# A nanobody against a YbaB/EbfC family protein

The starting design was a 120-residue nanobody (VHH) modelled against a YbaB/EbfC family nucleoid-associated protein from Bacteroidota. All structures here were computed rather than measured, so the effects on binding, however believable, remain predictions.

Target sequence: MLNKLMGNLGPMKEVMDNTKKKLGAISVKGEAERGLVIVYANGNRRITEININQKLMDDGDKEAIEELVQIAINKALEHADSVNEMEMASAARNMIPGMF

Starting nanobody: QVQLQESGGGLVQPGGSLRLSCAASGSIFSIDQRGWYRQTPGNQRELVATIAGSGEIRYADSLKGRFTISRENAENTVYLQMNSLKPEDTAIYYCKYLIPLTSYVFLPYWGQGTQVTVSS

Predicted starting complex, target first:
């Protein structure tokens, strides 16, 4: 097992780099207030887009906007965490044949 | 596999109009978002407009009023009507679709780009 892992260090780096690239291309979404605030993130936990509906802006309730944005961001990050964990676990299975 | 085909670009005089279209083909059950982006040499792609599956539309603030995004769901197509074109609108225009994998995970697909040139 250890010798097999030591012999795989080059391919392991390549797989992890490819997995990070794949995660960077995946989009996840978090919403608040039936879509009045929508946040997109990628699988590497980077926020890529924040959309606040203009009607919410017109209402002018600063505290409500801030709260809904926070809710949407946290939901997007939860989904980013889930997809990241899933893809990293899948990558690990493929690097160690017979482990699963 | 989803493929995007852009059309409608070209050369136009200042003050003119162009209509861009982007049709998606392949196995598509739903589309979360369709959009247009543009890019000039040496710069990052910038948002022009998006339209969500719900019909909700967003524009870049600087382009609001001159450009109109619309869609045709039966043909999985998005359009960009560009009016009152200015030399600074010269760019490569790209369409982008977000296609769901799950209820909250999406894959972006990009077109190849279509050149829009506004010059006298």
């Amino acid at each position: 097992m250890l010798n097999k892992l030591m012999g795989n260090l080059g391919p392991m780096k390549e797989v992890m780099d490819n997995t990070k690239k794949k995660l960077g291309a995946i989009s996840v979404k978090g919403e608040a207030e039936r879509g009045l605030v929508i946040v997109y993130a990628n699988g590497n936990r980077r926020i890529t887009e924040i959309n606040i509906n203009q009607k919410l802006m017109d209402d002018g309730d600063k505290e409500a906007i801030e709260e809904l944005v926070q809710i949407a961001i946290n939901k997007a990050l939860e989904h980013a965490d889930s997809v990241n964990e899933m893809e990293m676990a899948s990558a690990a299975r493929n690097m160690i044949p017979g482990m699963f | 596999q989803v493929q995007l085909q852009e059309s409608g670009g070209g050369l136009v005089q200042p003050g003119g109009s162009l209509r861009l279209s982007c049709a998606a083909s392949g196995s598509i059950f739903s589309i979360d978002q369709r959009g247009w982006y543009r890019q000039t040499p040496g710069n990052q792609r910038e948002l022009v407009a998006t339209i969500a599956g719900s019909g909700e539309i967003r524009y870049a603030d600087s382009l609001k009023g001159r450009f109109t995004i619309s869609r045709e769901n039966a043909e999985n197509t998005v359009y960009l009507q560009m009016n009152s074109l200015k030399p600074e609108d010269t760019a490569i225009y790209y369409c982008k679709y977000l296609i769901p994998l799950t209820s909250y995970v999406f894959l972006p697909y990009w077109g190849q780009g279509t050149q829009v040139t506004v010059s006298s």

Numbering runs sequentially along each chain, without an antibody scheme. The nanobody's CDR3 lay along a target strand, with Tyr104 and Phe106 forming backbone hydrogen bonds to the target's Lys29 and Ser27. Its Leu98 and Pro108 rested against target Tyr40 and Ala25, respectively. In CDR1, Asp32 formed a salt bridge with target Lys29 and a hydrogen bond with Tyr40. In CDR2, Glu56 and Arg58 hydrogen-bonded to the target's Asn53 and Asn51.

In each round, a script mutated the best nanobody so far, the current lead, and the result was compared with that lead.

## Round 1: Phe106Leu

Phe106 in CDR3 lay against the target's Ser27, Val28, Lys29 and Tyr40. With leucine in its place, the modelled interface improved, and the mutant became the current lead.

Leu106 kept the backbone bond and all these contacts except Val28, while the nanobody's Arg58 gained contact with target Glu49. A smaller, more flexible side chain probably fitted this strand surface better than a rigid ring.

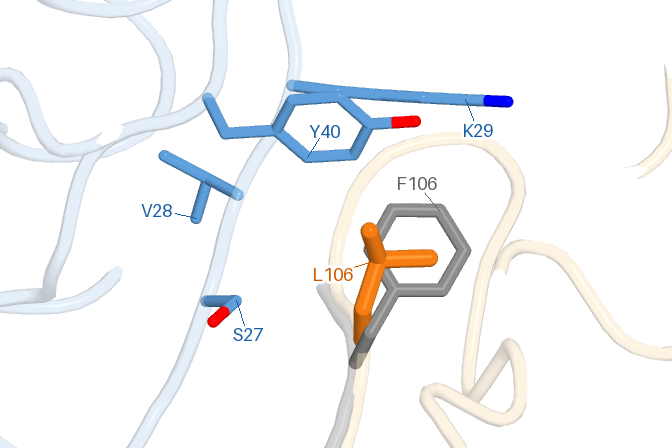
Phe106Leu beside target Ser27, Val28, Lys29 and Tyr40, with the old side chain in gray, the new one in orange and target residues in blue. Each close-up shows one of several predicted models, with close polar atoms joined by dashes; a bond that most other predictions lack is treated as absent in the text.

## Round 2: Arg58Tyr and Tyr104Asp

Arg58 in CDR2 formed a salt bridge with target Glu49, and Tyr104 in CDR3 leaned on the target's helical His79. Mutating both brought a large predicted loss.

The nanobody could no longer be placed reliably, leaving no new contacts to interpret. Losing either the charge pair or the aromatic contact could have been responsible.

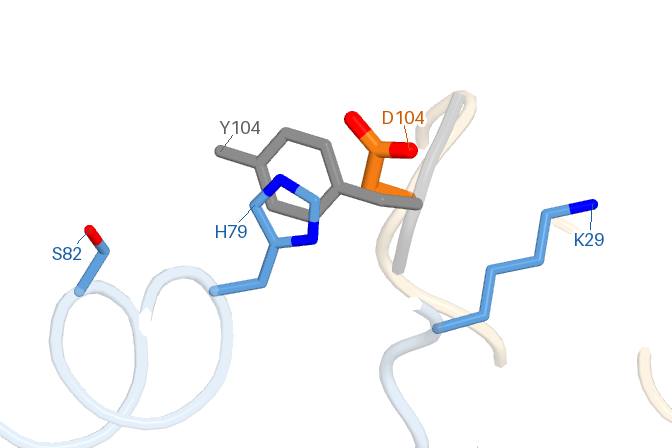
Tyr104Asp near target Lys29, His79 and Ser82.

## Round 3: Ile57Leu

Ile57 in CDR2 had no consistent contact with the target. Swapping it for leucine left predicted binding essentially unchanged, and the current lead was kept.

Leu57 did not engage the target either, which probably explains why this conservative exchange mattered so little.

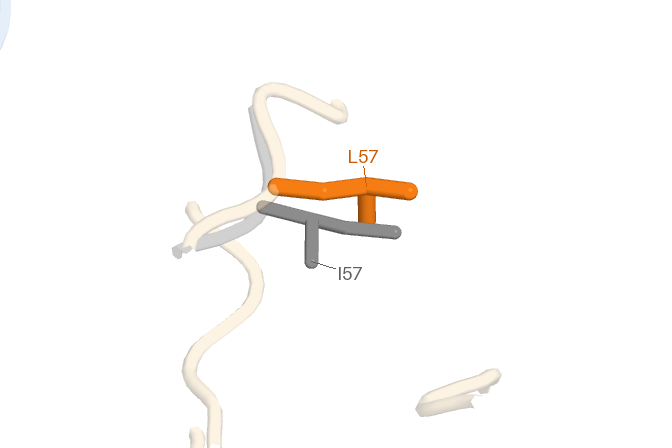
Ile57Leu, with no target residue near enough to be drawn.

## Round 4: Ser103Asn and Leu106Asn

In CDR3, Ser103 only grazed target Lys29, whereas Leu106 lay against Ser27, Lys29 and Tyr40. Predicted binding was weaker when both became asparagine.

Asn103 remained peripheral, and the nanobody's Val105 gained contact with target Val28. Asn106 held on to target Ser27 but lost Lys29 and Tyr40. Its short, polar side chain may have covered too little surface, although the mutations were not tested separately.

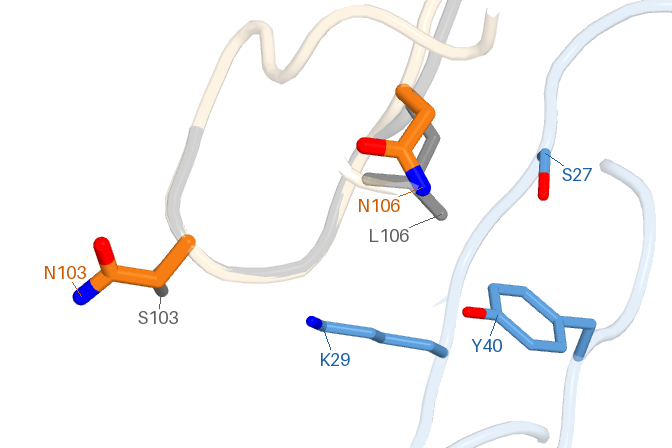
Leu106Asn and Ser103Asn near target Ser27, Lys29 and Tyr40.

## Round 5: Glu56Gly

Glu56 in CDR2 rested against Asn53 in a target loop. Removing its side chain gave a predicted gain, and the mutation was carried forward.

The backbone of Gly56 hydrogen-bonded to target Asn51. The nanobody's Ser54 also bonded to the backbone of target Gly35, and its Gln33 met target Tyr40. Glycine, small and unusually free in its backbone angles, probably let CDR2 settle closer.

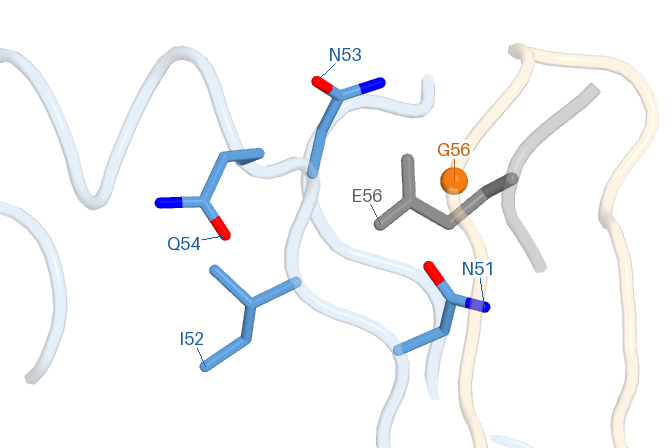
Glu56Gly beside target Asn51, Ile52, Asn53 and Gln54.

## Round 6: Gly56Asp

Gly56, with its backbone bond to target Asn51, was changed to aspartate. The modelled interface deteriorated.

Asp56 bonded to target Asn53 instead. The nanobody also lost close contact between Asp32 and target Lys29 and between Gln33 and target Tyr40, along with Thr50's bond to target Glu49. Even a short side chain seemed to disturb the surrounding fit.

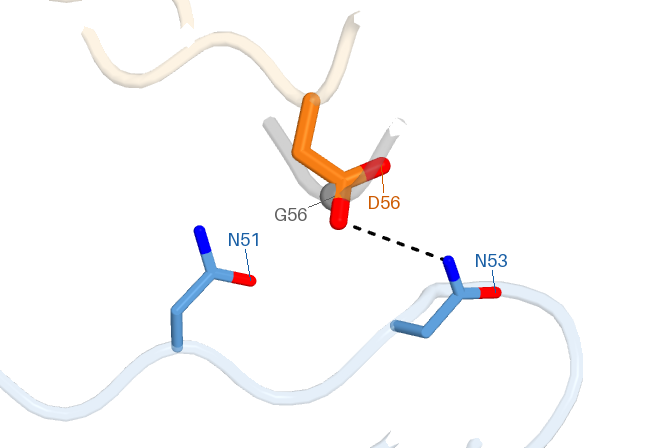
Gly56Asp near target Asn51 and Asn53.

## Round 7: Leu106Ile

Leu106, touching target Ser27, Lys29 and Tyr40, was exchanged for its isomer isoleucine. Predicted binding was much weaker.

Ile106 kept the backbone bond but lost target Tyr40, and the nanobody's Gln33, Thr50 and Ser54 lost their links to target Tyr40, Glu49 and Gly35. Isoleucine branches right beside the backbone, a shape that may have shifted how the whole nanobody sat.

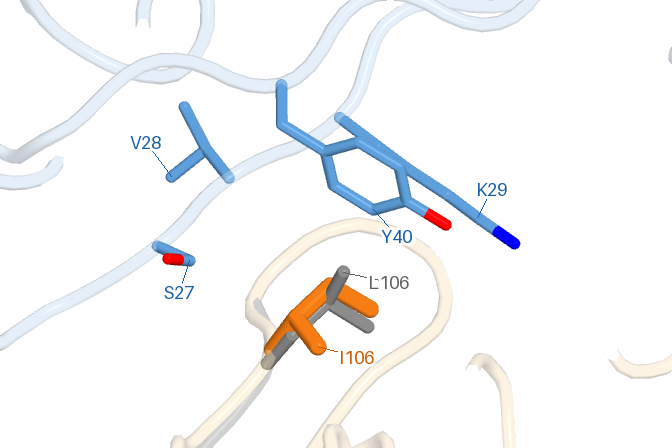
Leu106Ile among target Ser27, Val28, Lys29 and Tyr40.

## Round 8: Gly53Ser and Gly56Glu

In CDR2, Gly53 had no lasting target contact, while Gly56 bonded to target Asn51. Introducing serine and glutamate, respectively, produced a predicted loss.

Ser53 stayed clear of the target. Glu56 bonded to target Asn53 and the Gln54 backbone, but the Asn51 bond vanished, as did the Gln33 and Ser54 contacts the nanobody had gained in round 5. That reversal suggested glutamate as the cause, though serine may have contributed.

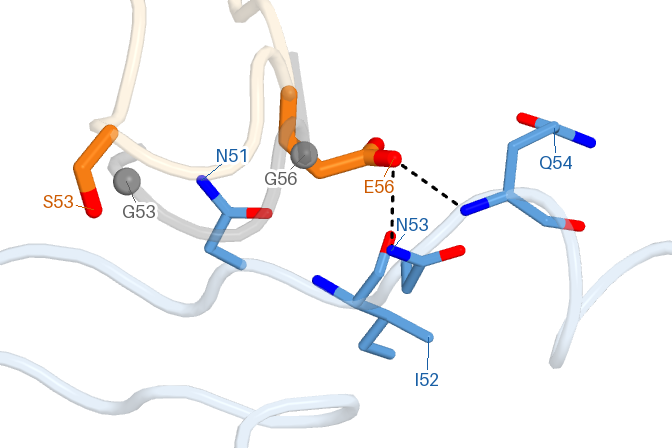
Gly56Glu and Gly53Ser, with target Asn51, Ile52, Asn53 and Gln54.

## Round 9: Gly53Pro and Arg58Asn

Gly53 was still out of contact, and Arg58 lay against target Glu49. With proline at 53 and asparagine at 58, predicted binding was stronger, and both mutations entered the current lead.

Pro53 brushed target Ile38 and Tyr40, while Asn58 hydrogen-bonded to target Glu49 and the Ile50 backbone. The nanobody's Ser54 gained a bond to target Asn53, though its Asp32 fitted less closely against target Lys29. Proline may have stiffened the loop, and a short amide may have suited the polar strand, but neither could be credited alone.

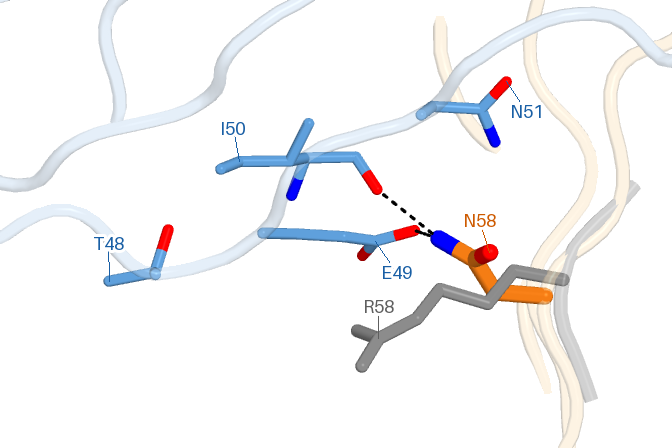
Arg58Asn beside target Thr48, Glu49, Ile50 and Asn51.

## Round 10: Gly56Ile

Isoleucine replaced Gly56, whose backbone still bonded to target Asn51. The result was a predicted loss.

Ile56 lay against target Asn51 and Asn53 without that bond, and the nanobody's Ser54 lost target Gly35. Its Val105 gained contact with target Val83, but added nonpolar contact apparently could not compensate for the lost backbone bonds.

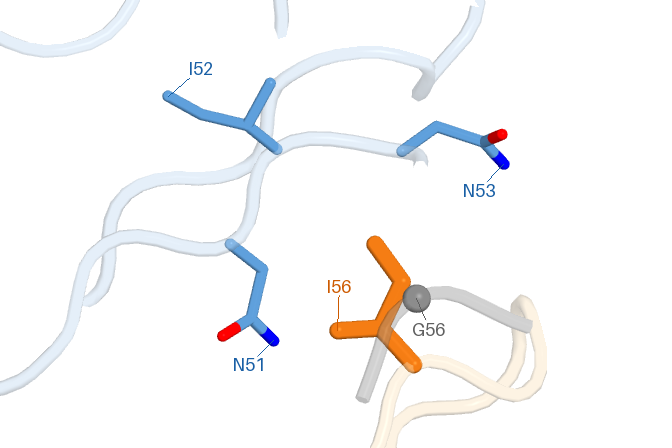
Gly56Ile near target Asn51, Ile52 and Asn53.

## Round 11: Gln33Val and Leu106Asn

Gln33 in CDR1 touched target Tyr40 and hydrogen-bonded to Glu49, while Leu106 spanned target Ser27, Lys29 and Tyr40. On mutating both, the modelled interface deteriorated sharply.

Val33 kept the Tyr40 contact but had no polar group for Glu49, and Asn106 again reached only Ser27. The nanobody's Ser54 also lost bonds to target Gly35 and Asn53. Both shorter side chains probably contributed, in unknown proportions.

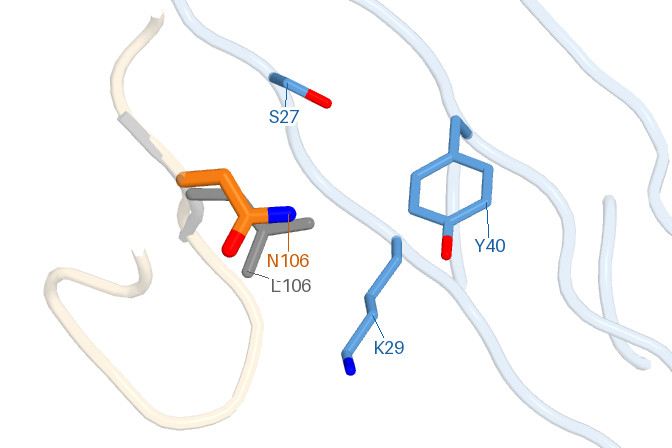
Leu106Asn with target Ser27, Lys29 and Tyr40.

## Round 12: Gly56Tyr

Tyrosine was placed where Gly56 bonded to target Asn51. Predicted binding came out weaker.

Tyr56 lay against target Asn51 and Ile52, but the backbone bond disappeared, along with the one from the nanobody's Ser54 to target Gly35. Acidic, aliphatic and aromatic residues had now all fallen short of glycine, suggesting that the side chain itself was the obstacle.

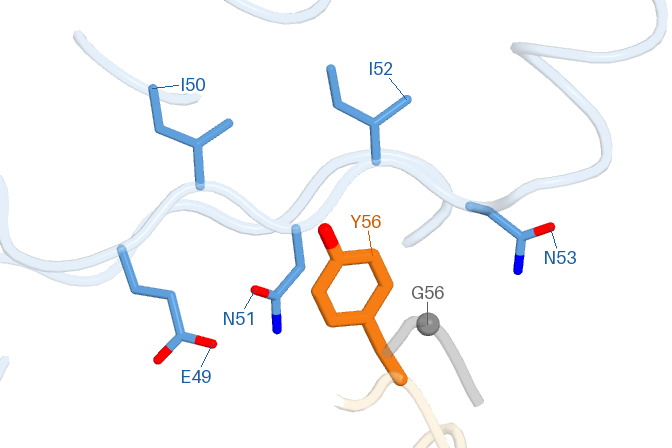
Gly56Tyr along the target stretch from Glu49 to Asn53.

## Round 13: Gly56Tyr and Asn58Pro

Gly56 and Asn58 together bonded to the target's Glu49, Ile50 and Asn51. Changing them to tyrosine and proline led to a large predicted loss.

Tyr56 moved along to target Ile52, Asn53 and Gln54, while Pro58 only skimmed Glu49 and Asn51. Since tyrosine alone had cost less, proline probably added to the damage, as it cannot donate hydrogen bonds and restricts the backbone.

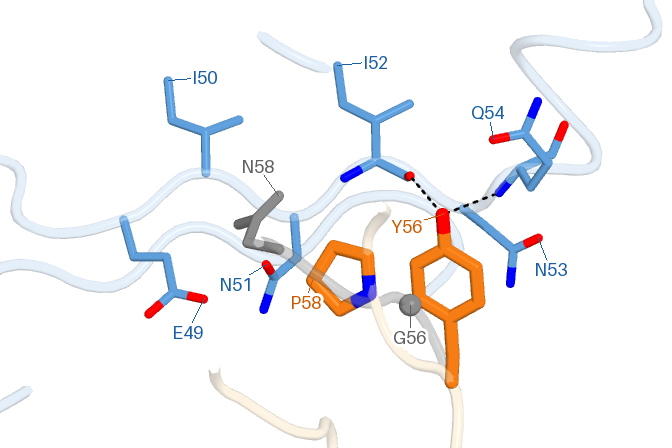
Gly56Tyr and Asn58Pro along the target stretch from Glu49 to Gln54.

## Round 14: Tyr104Phe and Val105Ala

In CDR3, Tyr104 leaned on target His79 and bonded to the Lys29 backbone, while Val105 lightly touched target Ile26, Ser27, Val28 and Val83. Trimming both residues made the modelled interface deteriorate.

Phe104 kept the earlier contacts and added target Ser82, and Ala105 lost only the faint touch on Ile26. These small differences did not explain the result.

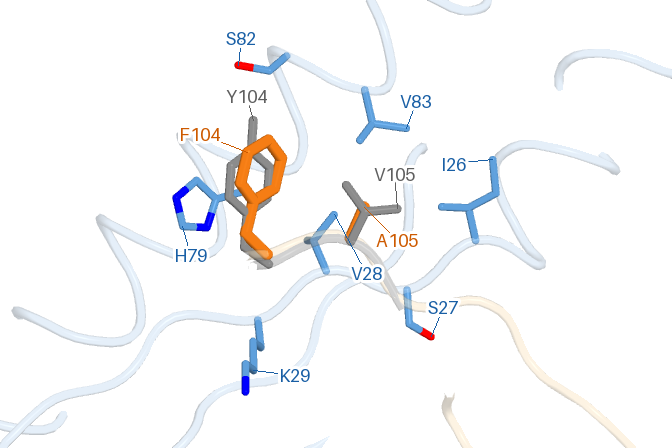
Tyr104Phe and Val105Ala with target Ile26 to Lys29, His79, Ser82 and Val83.

## Round 15: Asp32Ser and Leu106Ile

Asp32 in CDR1 paired with target Lys29 and bonded to Tyr40, but sat near the like-charged Glu31. It was mutated together with Leu106, which touched target Ser27, Lys29 and Tyr40. Predicted binding was far weaker.

Ser32 hydrogen-bonded to Lys29 and Tyr40, giving up both the salt bridge and the repulsion. Ile106 traded Lys29 for Val28, and the nanobody's Leu98 and Pro108 lost target Ser27 and Ala25. Isoleucine alone had been very costly in an earlier lead, so serine's effect remained unclear.

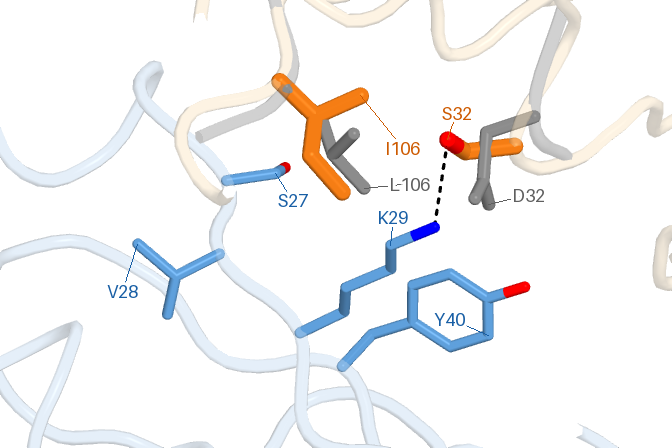
Leu106Ile and Asp32Ser around target Ser27, Val28, Lys29 and Tyr40.

## Round 16: Leu106Phe

Leu106, lying against target Ser27, Lys29 and Tyr40, was returned to phenylalanine. A large predicted loss followed.

Phe106 touched Val28 again but missed Tyr40, and the nanobody's Ser54 lost a bond to target Asn53. As in round 1, the ring seemed a poorer fit, perhaps more so with the remodelled CDR2.

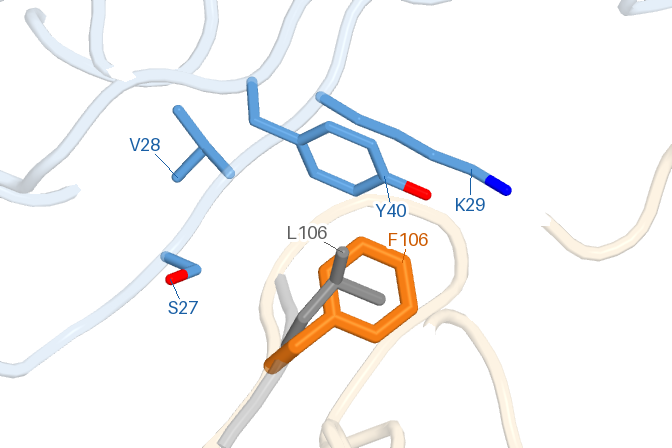
Leu106Phe among target Ser27, Val28, Lys29 and Tyr40.

## Round 17: Leu106Gln

Glutamine was tried in place of Leu106, across the same patch of target Ser27, Lys29 and Tyr40. Predicted binding held about level, and leucine was retained.

Gln106 lost Tyr40 but stayed against Lys29 and added hydrogen bonds to Ser27. Those bonds may have offset the lost contact, suggesting that reach and shape mattered more here than hydrophobicity alone.

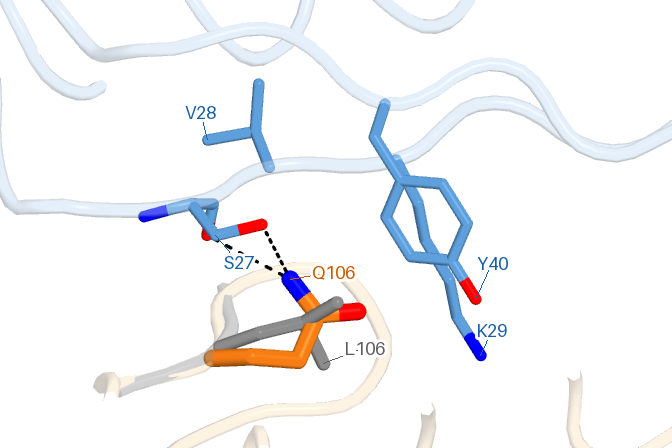
Leu106Gln beside target Ser27, Val28, Lys29 and Tyr40.

## The resulting design

The best design overall came from round 9 and carried Gly53Pro, Glu56Gly, Arg58Asn and Phe106Leu. Its interface was modelled with confidence, and its predicted binding was much stronger than that of the starting nanobody.

Final nanobody: QVQLQESGGGLVQPGGSLRLSCAASGSIFSIDQRGWYRQTPGNQRELVATIAPSGGINYADSLKGRFTISRENAENTVYLQMNSLKPEDTAIYYCKYLIPLTSYVLLPYWGQGTQVTVSS

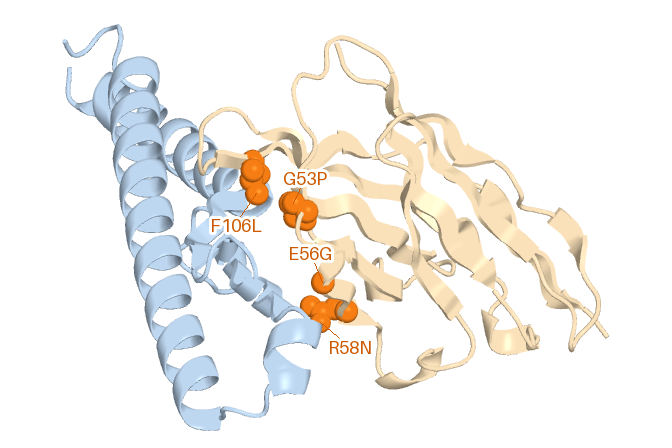
The final complex, with the target in pale blue, the nanobody in pale orange and side chains that differ from the start as orange spheres.

## What this target wants from a binder

The predictions favored a CDR3 whose backbone at 104 and 106 paired with target Lys29 and Ser27. Position 106 did best with a medium-length side chain unbranched next to the backbone: leucine, or about equally glutamine. Tyr104 against target His79 and its neighbor Val105 were best left together, with Leu98 and Pro108 supplying nonpolar contact nearby.

In CDR2, the models favored glycine at 56 for a close approach to target Asn51, and the combination of Pro53 with Asn58. Small polar residues at 50, 54 and 58 bonded to target Glu49, Ile50, Gly35 and Asn53. In CDR1, acidic Asp32 and polar Gln33 engaged target Lys29, Tyr40 and Glu49, though neither was tested alone.

The predictions argued against isoleucine or phenylalanine at 106 and every side chain tried at 56. Asparagine at 106, proline at 58 and the pairing of Tyr58 with Asp104 were also disfavored, on evidence from combined mutations.